# Mutating an antibody Fv against ribosomal RNA small subunit methyltransferase A

The target is ribosomal RNA small subunit methyltransferase A from Bacillota, possibly a single domain of it.

Target sequence: MNAEEKAALHPTIANRDVTLHILKAFGLHTSKKLGQNFLIDKGIVDGIVAAADVHAGDRVLEIGPGIGTLTQGLAEAGADVTAVELDKKLPAVLAETLRGYDNVRIVPGDILKVNIPEIM

Starting Fv: VH: EVQLVESGGGLVKPGGSLRLSCAASGFTFSDNAINWVRQAPGKGLEWVGRIQSKDNNYPTDYAAPVKGRFTISRDDSKNTLYLQMNSLKSEDTAVYYCTTRDLGNGGPEPGFYWGQGTLVTVSS VL: QSVLTQPPSVSGAPGQRVTISCTGSSSNNGISDNFYWYQQLPGTAPKLIIYGNNRRPSGVPDRFSASKSGPSASLAITGLQAEDEADYYCQSYLKLLYYIKVFGTGTKVTVL

Here is the predicted structure of the unmutated complex.
Amino acid sequence: MNAEEKAALHPTIANRDVTLHILKAFGLHTSKKLGQNFLIDKGIVDGIVAAADVHAGDRVLEIGPGIGTLTQGLAEAGADVTAVELDKKLPAVLAETLRGYDNVRIVPGDILKVNIPEIM
Amino acid sequence: EVQLVESGGGLVKPGGSLRLSCAASGFTFSDNAINWVRQAPGKGLEWVGRIQSKDNNYPTDYAAPVKGRFTISRDDSKNTLYLQMNSLKSEDTAVYYCTTRDLGNGGPEPGFYWGQGTLVTVSS
Amino acid sequence: QSVLTQPPSVSGAPGQRVTISCTGSSSNNGISDNFYWYQQLPGTAPKLIIYGNNRRPSGVPDRFSASKSGPSASLAITGLQAEDEADYYCQSYLKLLYYIKVFGTGTKVTVL
């Protein structure tokens, strides 16, 4: 794999070291609050996607993508994902963690204030 | 009706530069990633690169053969995508298309839009 | 390096069924199993005819269908008509990266 191919690689976010690197790189030194947990196991992410019965071509709305861990699993299953994120710091993170997916759209904002038919 | 219209193609010598434009209408341009795809005469489709939407903070990615020579940009106020091509080589001769997936079109499936292309010929 | 291989050409008489294969290297080489198909009529831009492996966009006739099996996909055209004479491309992504769309080598369909 040449340097250009390696530069095009997009790591699996559901991995402890990748998750910690993202948190450090973006200054996201979070203690556990409001039930926030980072998914660091790809098998669990794949299990959630399978349990939700997500198939290629499905249109999916995700509320609170965080750093994009489940979002990546949904996108790799072939879903067309719209993700709504309230935390104003996270869209910039998601722009990097999900930048390789043209089947993902990040909508900043409060789900209670967005017009779901309009964004879908 | 949705339209993507490429322009700016033409004849250029090796080592030269050229800037392509893709004008968009009929959908919300700023919400979507936009790709450049090229097709050499008589050959298949080849992805060139992509620029992400405003909400994804506009990152760009490029195919290996063009990285470092081509730059993708966009002006959402003009609904226009650009491809700046520098250090052109004969292998860059192709029809260049812009294409997008409109995730927010409100329909039962995303919009899958292509322009009609603009020809770039790199020759002595 | 990652390549989607298609037969260079297929042909059939009007009313017949033709199929076009699209085979990636093994899934271990990073090709996604999410396939798209495009039709390109002579002198025109590509048009999407299949997304999500087997779904047809609105306006695409049901004589176009597609399936996949692992890293391989197949497009079928039944009831072949003169207007189906075109080039056809499959498309997927690198499994580890969605930065790069990967197009198949292309298949010319000729209607006899």

Every structure and outcome here is a computed prediction, not an experimental measurement. Binder residues are marked VH or VL, and numbering runs sequentially along each chain rather than following an antibody scheme.

The site spans strands, loops and helices and is rich in charge. At the start, VH D31, VH D61 and VH R101 form salt bridges with target R105, R99 and D80, respectively, while VL R55 and VL K101 pair with target D58 and D102. Each round mutates the baseline, meaning the best design so far.

## Round 1: VL K95N

VL K95, in CDR-L3, only grazes target E76. With K95N in place, predicted binding is about the same as for the baseline. The asparagine hydrogen-bonds to E76, which may simply replace the lysine's loose attraction to that acid. The mutation is not kept.

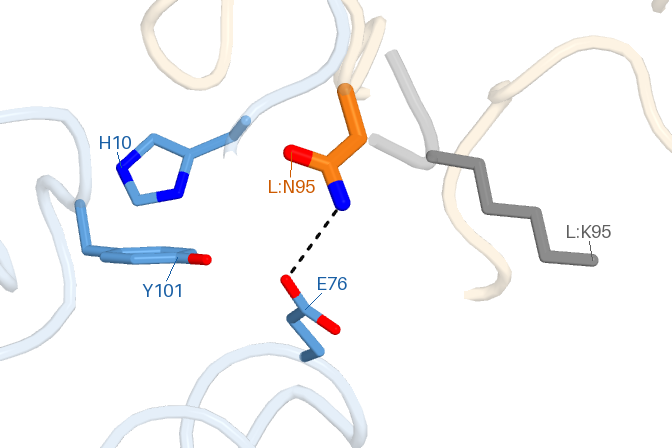
VL K95N, with the old side chain in gray, the new one in orange, and target H10, E76 and Y101 in blue. The close-ups each come from a single predicted structure, whose polar contacts are dashed; the description keeps to bonds found in a majority of the models.

## Round 2: VH L103E

VH L103, in CDR-H3, lies against target D80, N103, V104 and R105, and its backbone hydrogen-bonds to target R59. When you put L103E into the binder, predicted affinity falls sharply. The complex cannot be modelled reliably, so the new contacts are unknown. Glutamate plausibly gives up the leucine's nonpolar packing while bringing negative charge close to D80. Leucine stays.

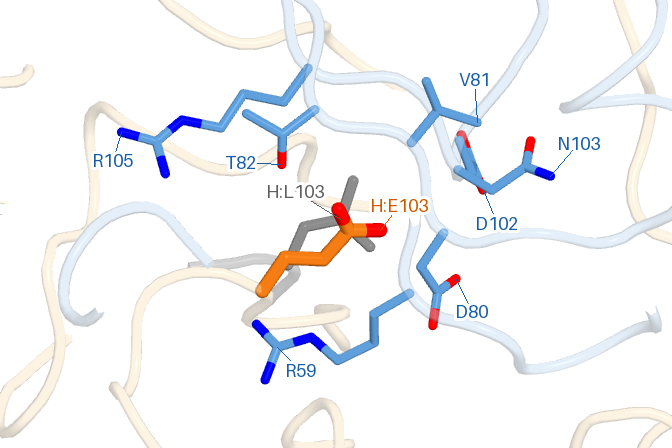
VH L103E, with target residues including R59, D80, N103 and R105.

## Round 3: VH N57S

VH N57, in CDR-H2, makes marginal contact with target A95. The change to serine leaves the modelled hold neither tighter nor looser. Serine, also small and polar, touches A95 just as lightly, and VH D55 loses its packing against target P108 at no apparent cost. The baseline is unchanged.

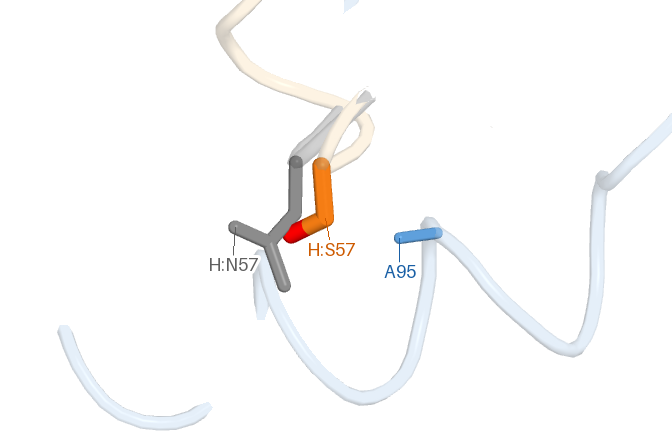
VH N57S beside target A95.

## Round 4: VL L94D

VL L94, in CDR-L3, has no consistent contact with the target. The L94D variant shows increased predicted affinity relative to the baseline. The aspartate finds no stable partner in this model either, but VL Y98 now packs against target H10, and VL Y99 against target E76. The benefit may be indirect, with a charged residue in place of a hydrophobic one changing how the loop sits. L94D joins the baseline.

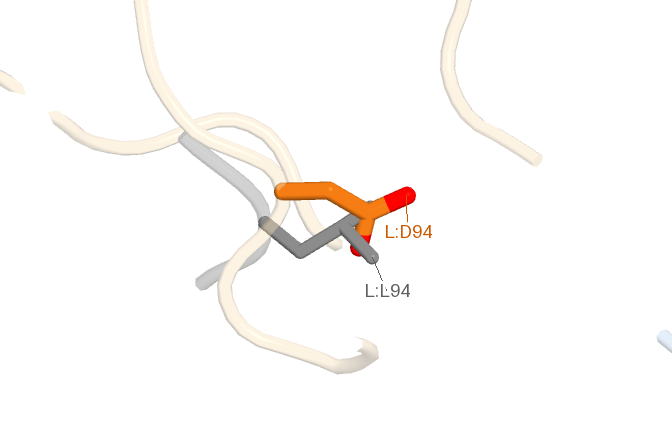
VL L94D, with no target residue near enough to be drawn.

## Round 5: VL L97Q

VL L97, in CDR-L3, touches target A8 and H10 in the starting design but has no lasting contact in the current baseline. After L97Q, computed affinity is essentially the same. Glutamine also stays unengaged, which probably explains why the added polarity matters little. The mutation is set aside.

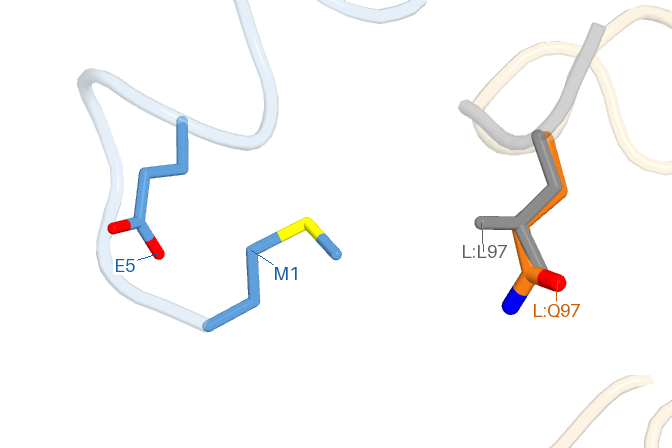
VL L97Q, with target M1 and E5.

## Round 6: VH E109Q

VH E109, in CDR-H3, just brushes target R59. With E109Q in place, predicted binding is weaker than for the baseline. Glutamine makes no consistent contact, although VH D31 gains packing against target R105. The mutation preserves size and removes charge, so the likely loss is attraction to R59, which can act without close contact. Glutamate stays.

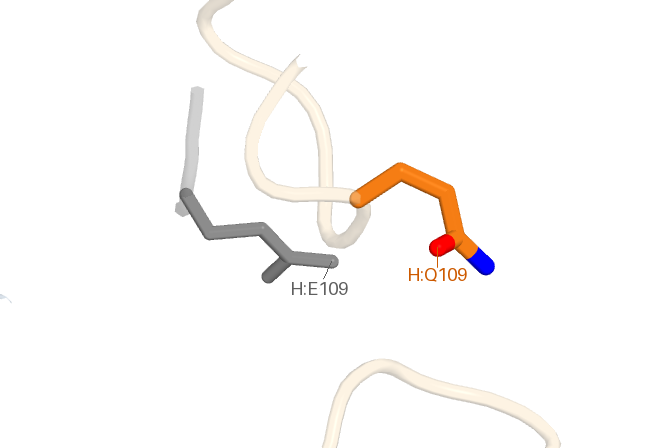
VH E109Q, with the old binder laid onto the new pose and no target residue near enough to be drawn.

## Round 7: VH A33V

VH A33, in CDR-H1, rests against target D102. When you put A33V into the binder, predicted affinity holds. Valine packs against the same residue, as VL Y93 now does too. VH R50 gains a hydrogen bond to the backbone of target G100, while VH Q52 loses one to the backbone of target R99. The extra bulk seems to trade contacts without net benefit, and alanine stays.

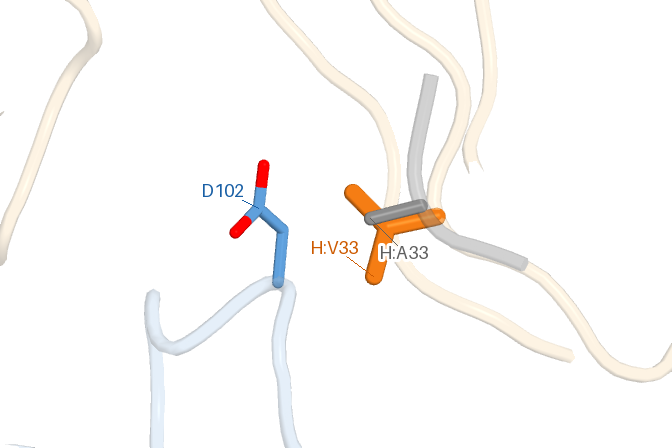
VH A33V beside target D102.

## Round 8: VH G106R

VH G106, in CDR-H3, lightly touches target R59. The change to arginine loosens the modelled hold. The new side chain hydrogen-bonds to the backbone of target P117, and VH N105 now bonds to R59 through its backbone instead of its side chain. VL N34 swaps packing against target G78 for a bond to the backbone of target E76, and VL R55 loses packing against target D58. Positive charge near R59, or the loss of glycine's flexibility, may outweigh the new bonds. The mutation is dropped.

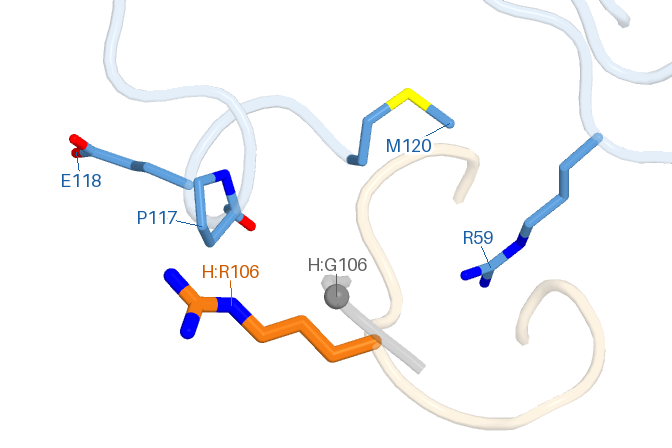
VH G106R, with target R59, P117, E118 and M120.

## Round 9: VL N34S

VL N34, in CDR-L1, sits against target G78. The N34S variant shows decreased predicted affinity relative to the baseline. Serine only skims target A56 and G78, and VL Y98 loses its packing against target H10. Glycine has no side chain to extend toward the binder, so serine is probably too short to close the gap. Asparagine stays.

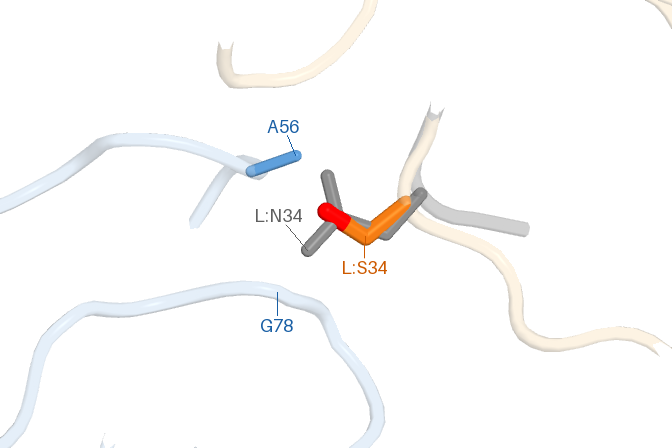
VL N34S, with target A56 and G78.

## Round 10: VH N105Y

VH N105, in CDR-H3, hydrogen-bonds to target R59 through its side chain. After N105Y, computed affinity is lower. Tyrosine bonds to R59 through its backbone instead, and VH L103 loses its own backbone bond to that arginine. New contacts from VH D31 to target R105 and from VH R50 to target G100 do not compensate. The bulky ring likely disturbs the loop's fit around R59, and the mutation is not kept.

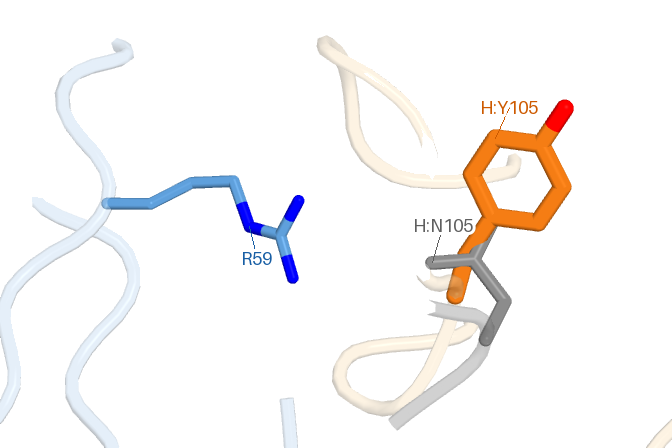
VH N105Y beside target R59.

## Round 11: VH N56F

VH N56, in CDR-H2, makes only glancing contact with target L94, A95, V104 and I106. With N56F in place, predicted binding is stronger than for the baseline. Phenylalanine packs against target A95, L98, R99, V104 and I106, a largely hydrophobic patch where a helix meets a strand. An aromatic ring probably covers this surface better than a small polar amide can. VH D55 also gains packing against target I106, and VH R50 bonds to the backbone of target G100. N56F is carried forward alongside VL L94D.

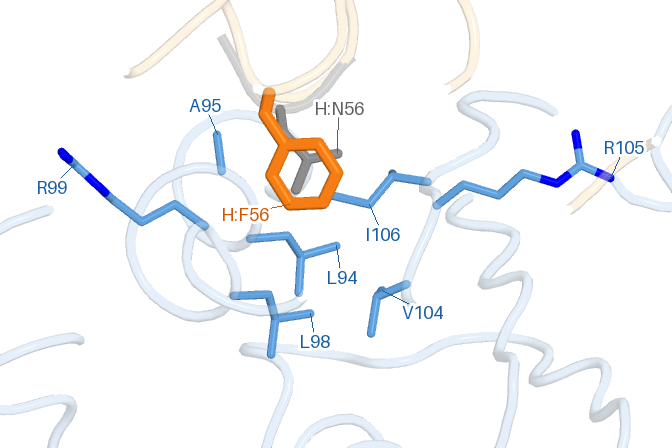
VH N56F, with target residues including A95, L98, R99, V104 and I106.

## Round 12: VL Y93Q

VL Y93, in CDR-L3, hydrogen-bonds to target D102. When you put Y93Q into the binder, predicted affinity rises. Glutamine has no stable target contact, but VH R50 leaves target G100 to form a salt bridge with D102 and a bond to the backbone of target R99. VH D55 gains a bond to the backbone of target I106, while VH Q52 loses packing against R99. Removing the ring may let D102 take a charged partner in place of a neutral one. Y93Q joins the baseline.

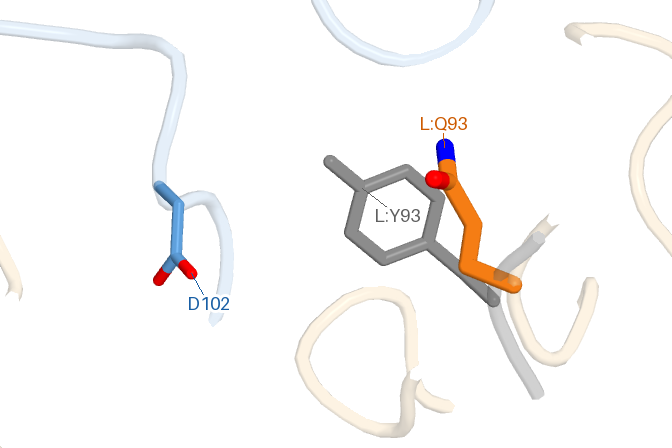
VL Y93Q, with target D102.

## Round 13: VL Y51F

VL Y51, a framework residue, lies against target G57. The change to phenylalanine makes the modelled hold neither tighter nor looser. The contact with G57 persists, suggesting that the ring does the packing and the hydroxyl adds little. Tyrosine stays.

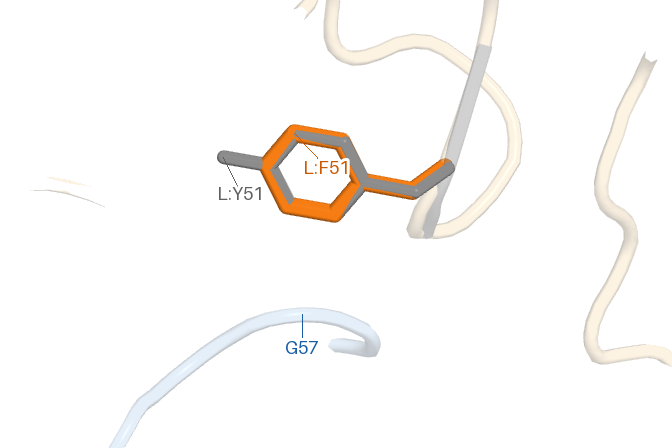
VL Y51F beside target G57.

## Round 14: VH P59K

VH P59, in CDR-H2, rests against target R99. The P59K variant roughly matches the baseline in predicted affinity. Lysine keeps the packing but places its positive charge near the arginine's. VH Q52 gains contact with R99 and VH F56 with target L94, while VH D55 loses packing against target I106. These effects may cancel, and the mutation is not kept.

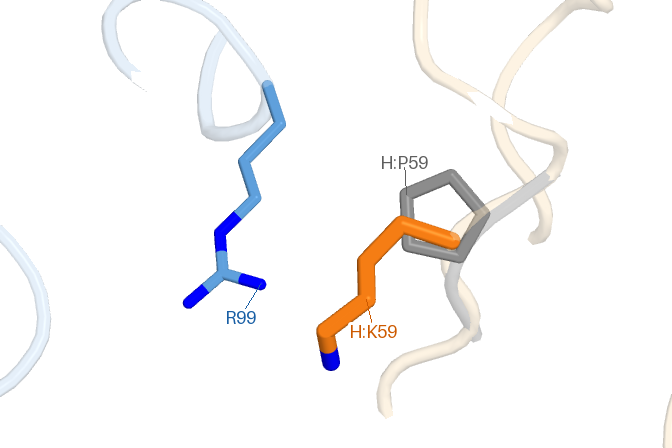
VH P59K beside target R99.

## The final design: VH N56F + VL Y93Q + VL L94D

The best design carries these three mutations. Its interface is modelled with confidence, and it is predicted to bind far better than the starting Fv.

Final Fv: VH: EVQLVESGGGLVKPGGSLRLSCAASGFTFSDNAINWVRQAPGKGLEWVGRIQSKDFNYPTDYAAPVKGRFTISRDDSKNTLYLQMNSLKSEDTAVYYCTTRDLGNGGPEPGFYWGQGTLVTVSS VL: QSVLTQPPSVSGAPGQRVTISCTGSSSNNGISDNFYWYQQLPGTAPKLIIYGNNRRPSGVPDRFSASKSGPSASLAITGLQAEDEADYYCQSQDKLLYYIKVFGTGTKVTVL

In this complex VL D94 forms a salt bridge with target K6. That contact is not seen when the mutation first enters, and it offers another possible reason why aspartate suits the position.

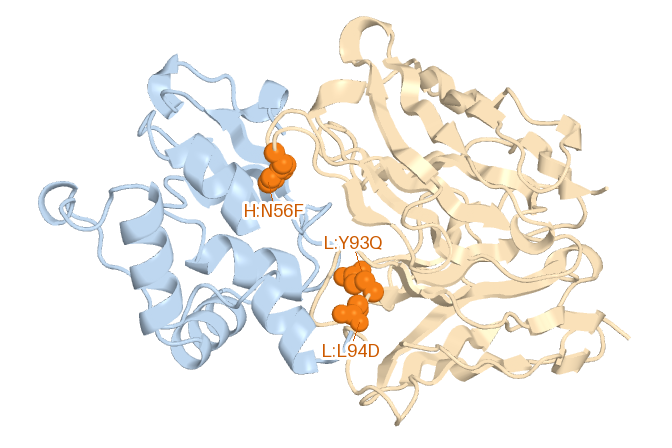
The final complex, with the target in pale blue, the binder in pale orange, and VH N56F, VL Y93Q and VL L94D as orange spheres.

## What this target wants from a binder

The predictions favor two hydrophobic anchors: an aromatic ring at VH 56 against target A95, L98, V104 and I106, and leucine at VH 103 against target D80 and N103 to R105. Complementary charges surround them, with VH D31 facing target R105, VH R101 facing D80, VL R55 facing D58, and both VH R50 and VL K101 facing D102. These pairings come from the modelled structure and are not tested by mutation.

Near target R59, the predictions favor an acid at VH 109, a compact polar residue at VH 105 and glycine at VH 106. On VL, they prefer glutamine to tyrosine at 93, aspartate to leucine at 94, and asparagine's reach at 34. The substitutions tried at VH 33, 57 and 59 and at VL 51, 95 and 97 make little predicted difference.

The predictions argue against an acid at VH 103, bulky side chains at VH 105 or 106, removing the charge at VH 109, and shortening VL 34. They also favor judging a mutation across the whole interface, since a residue can gain a hydrogen bond while predicted affinity falls, or lose one while it rises.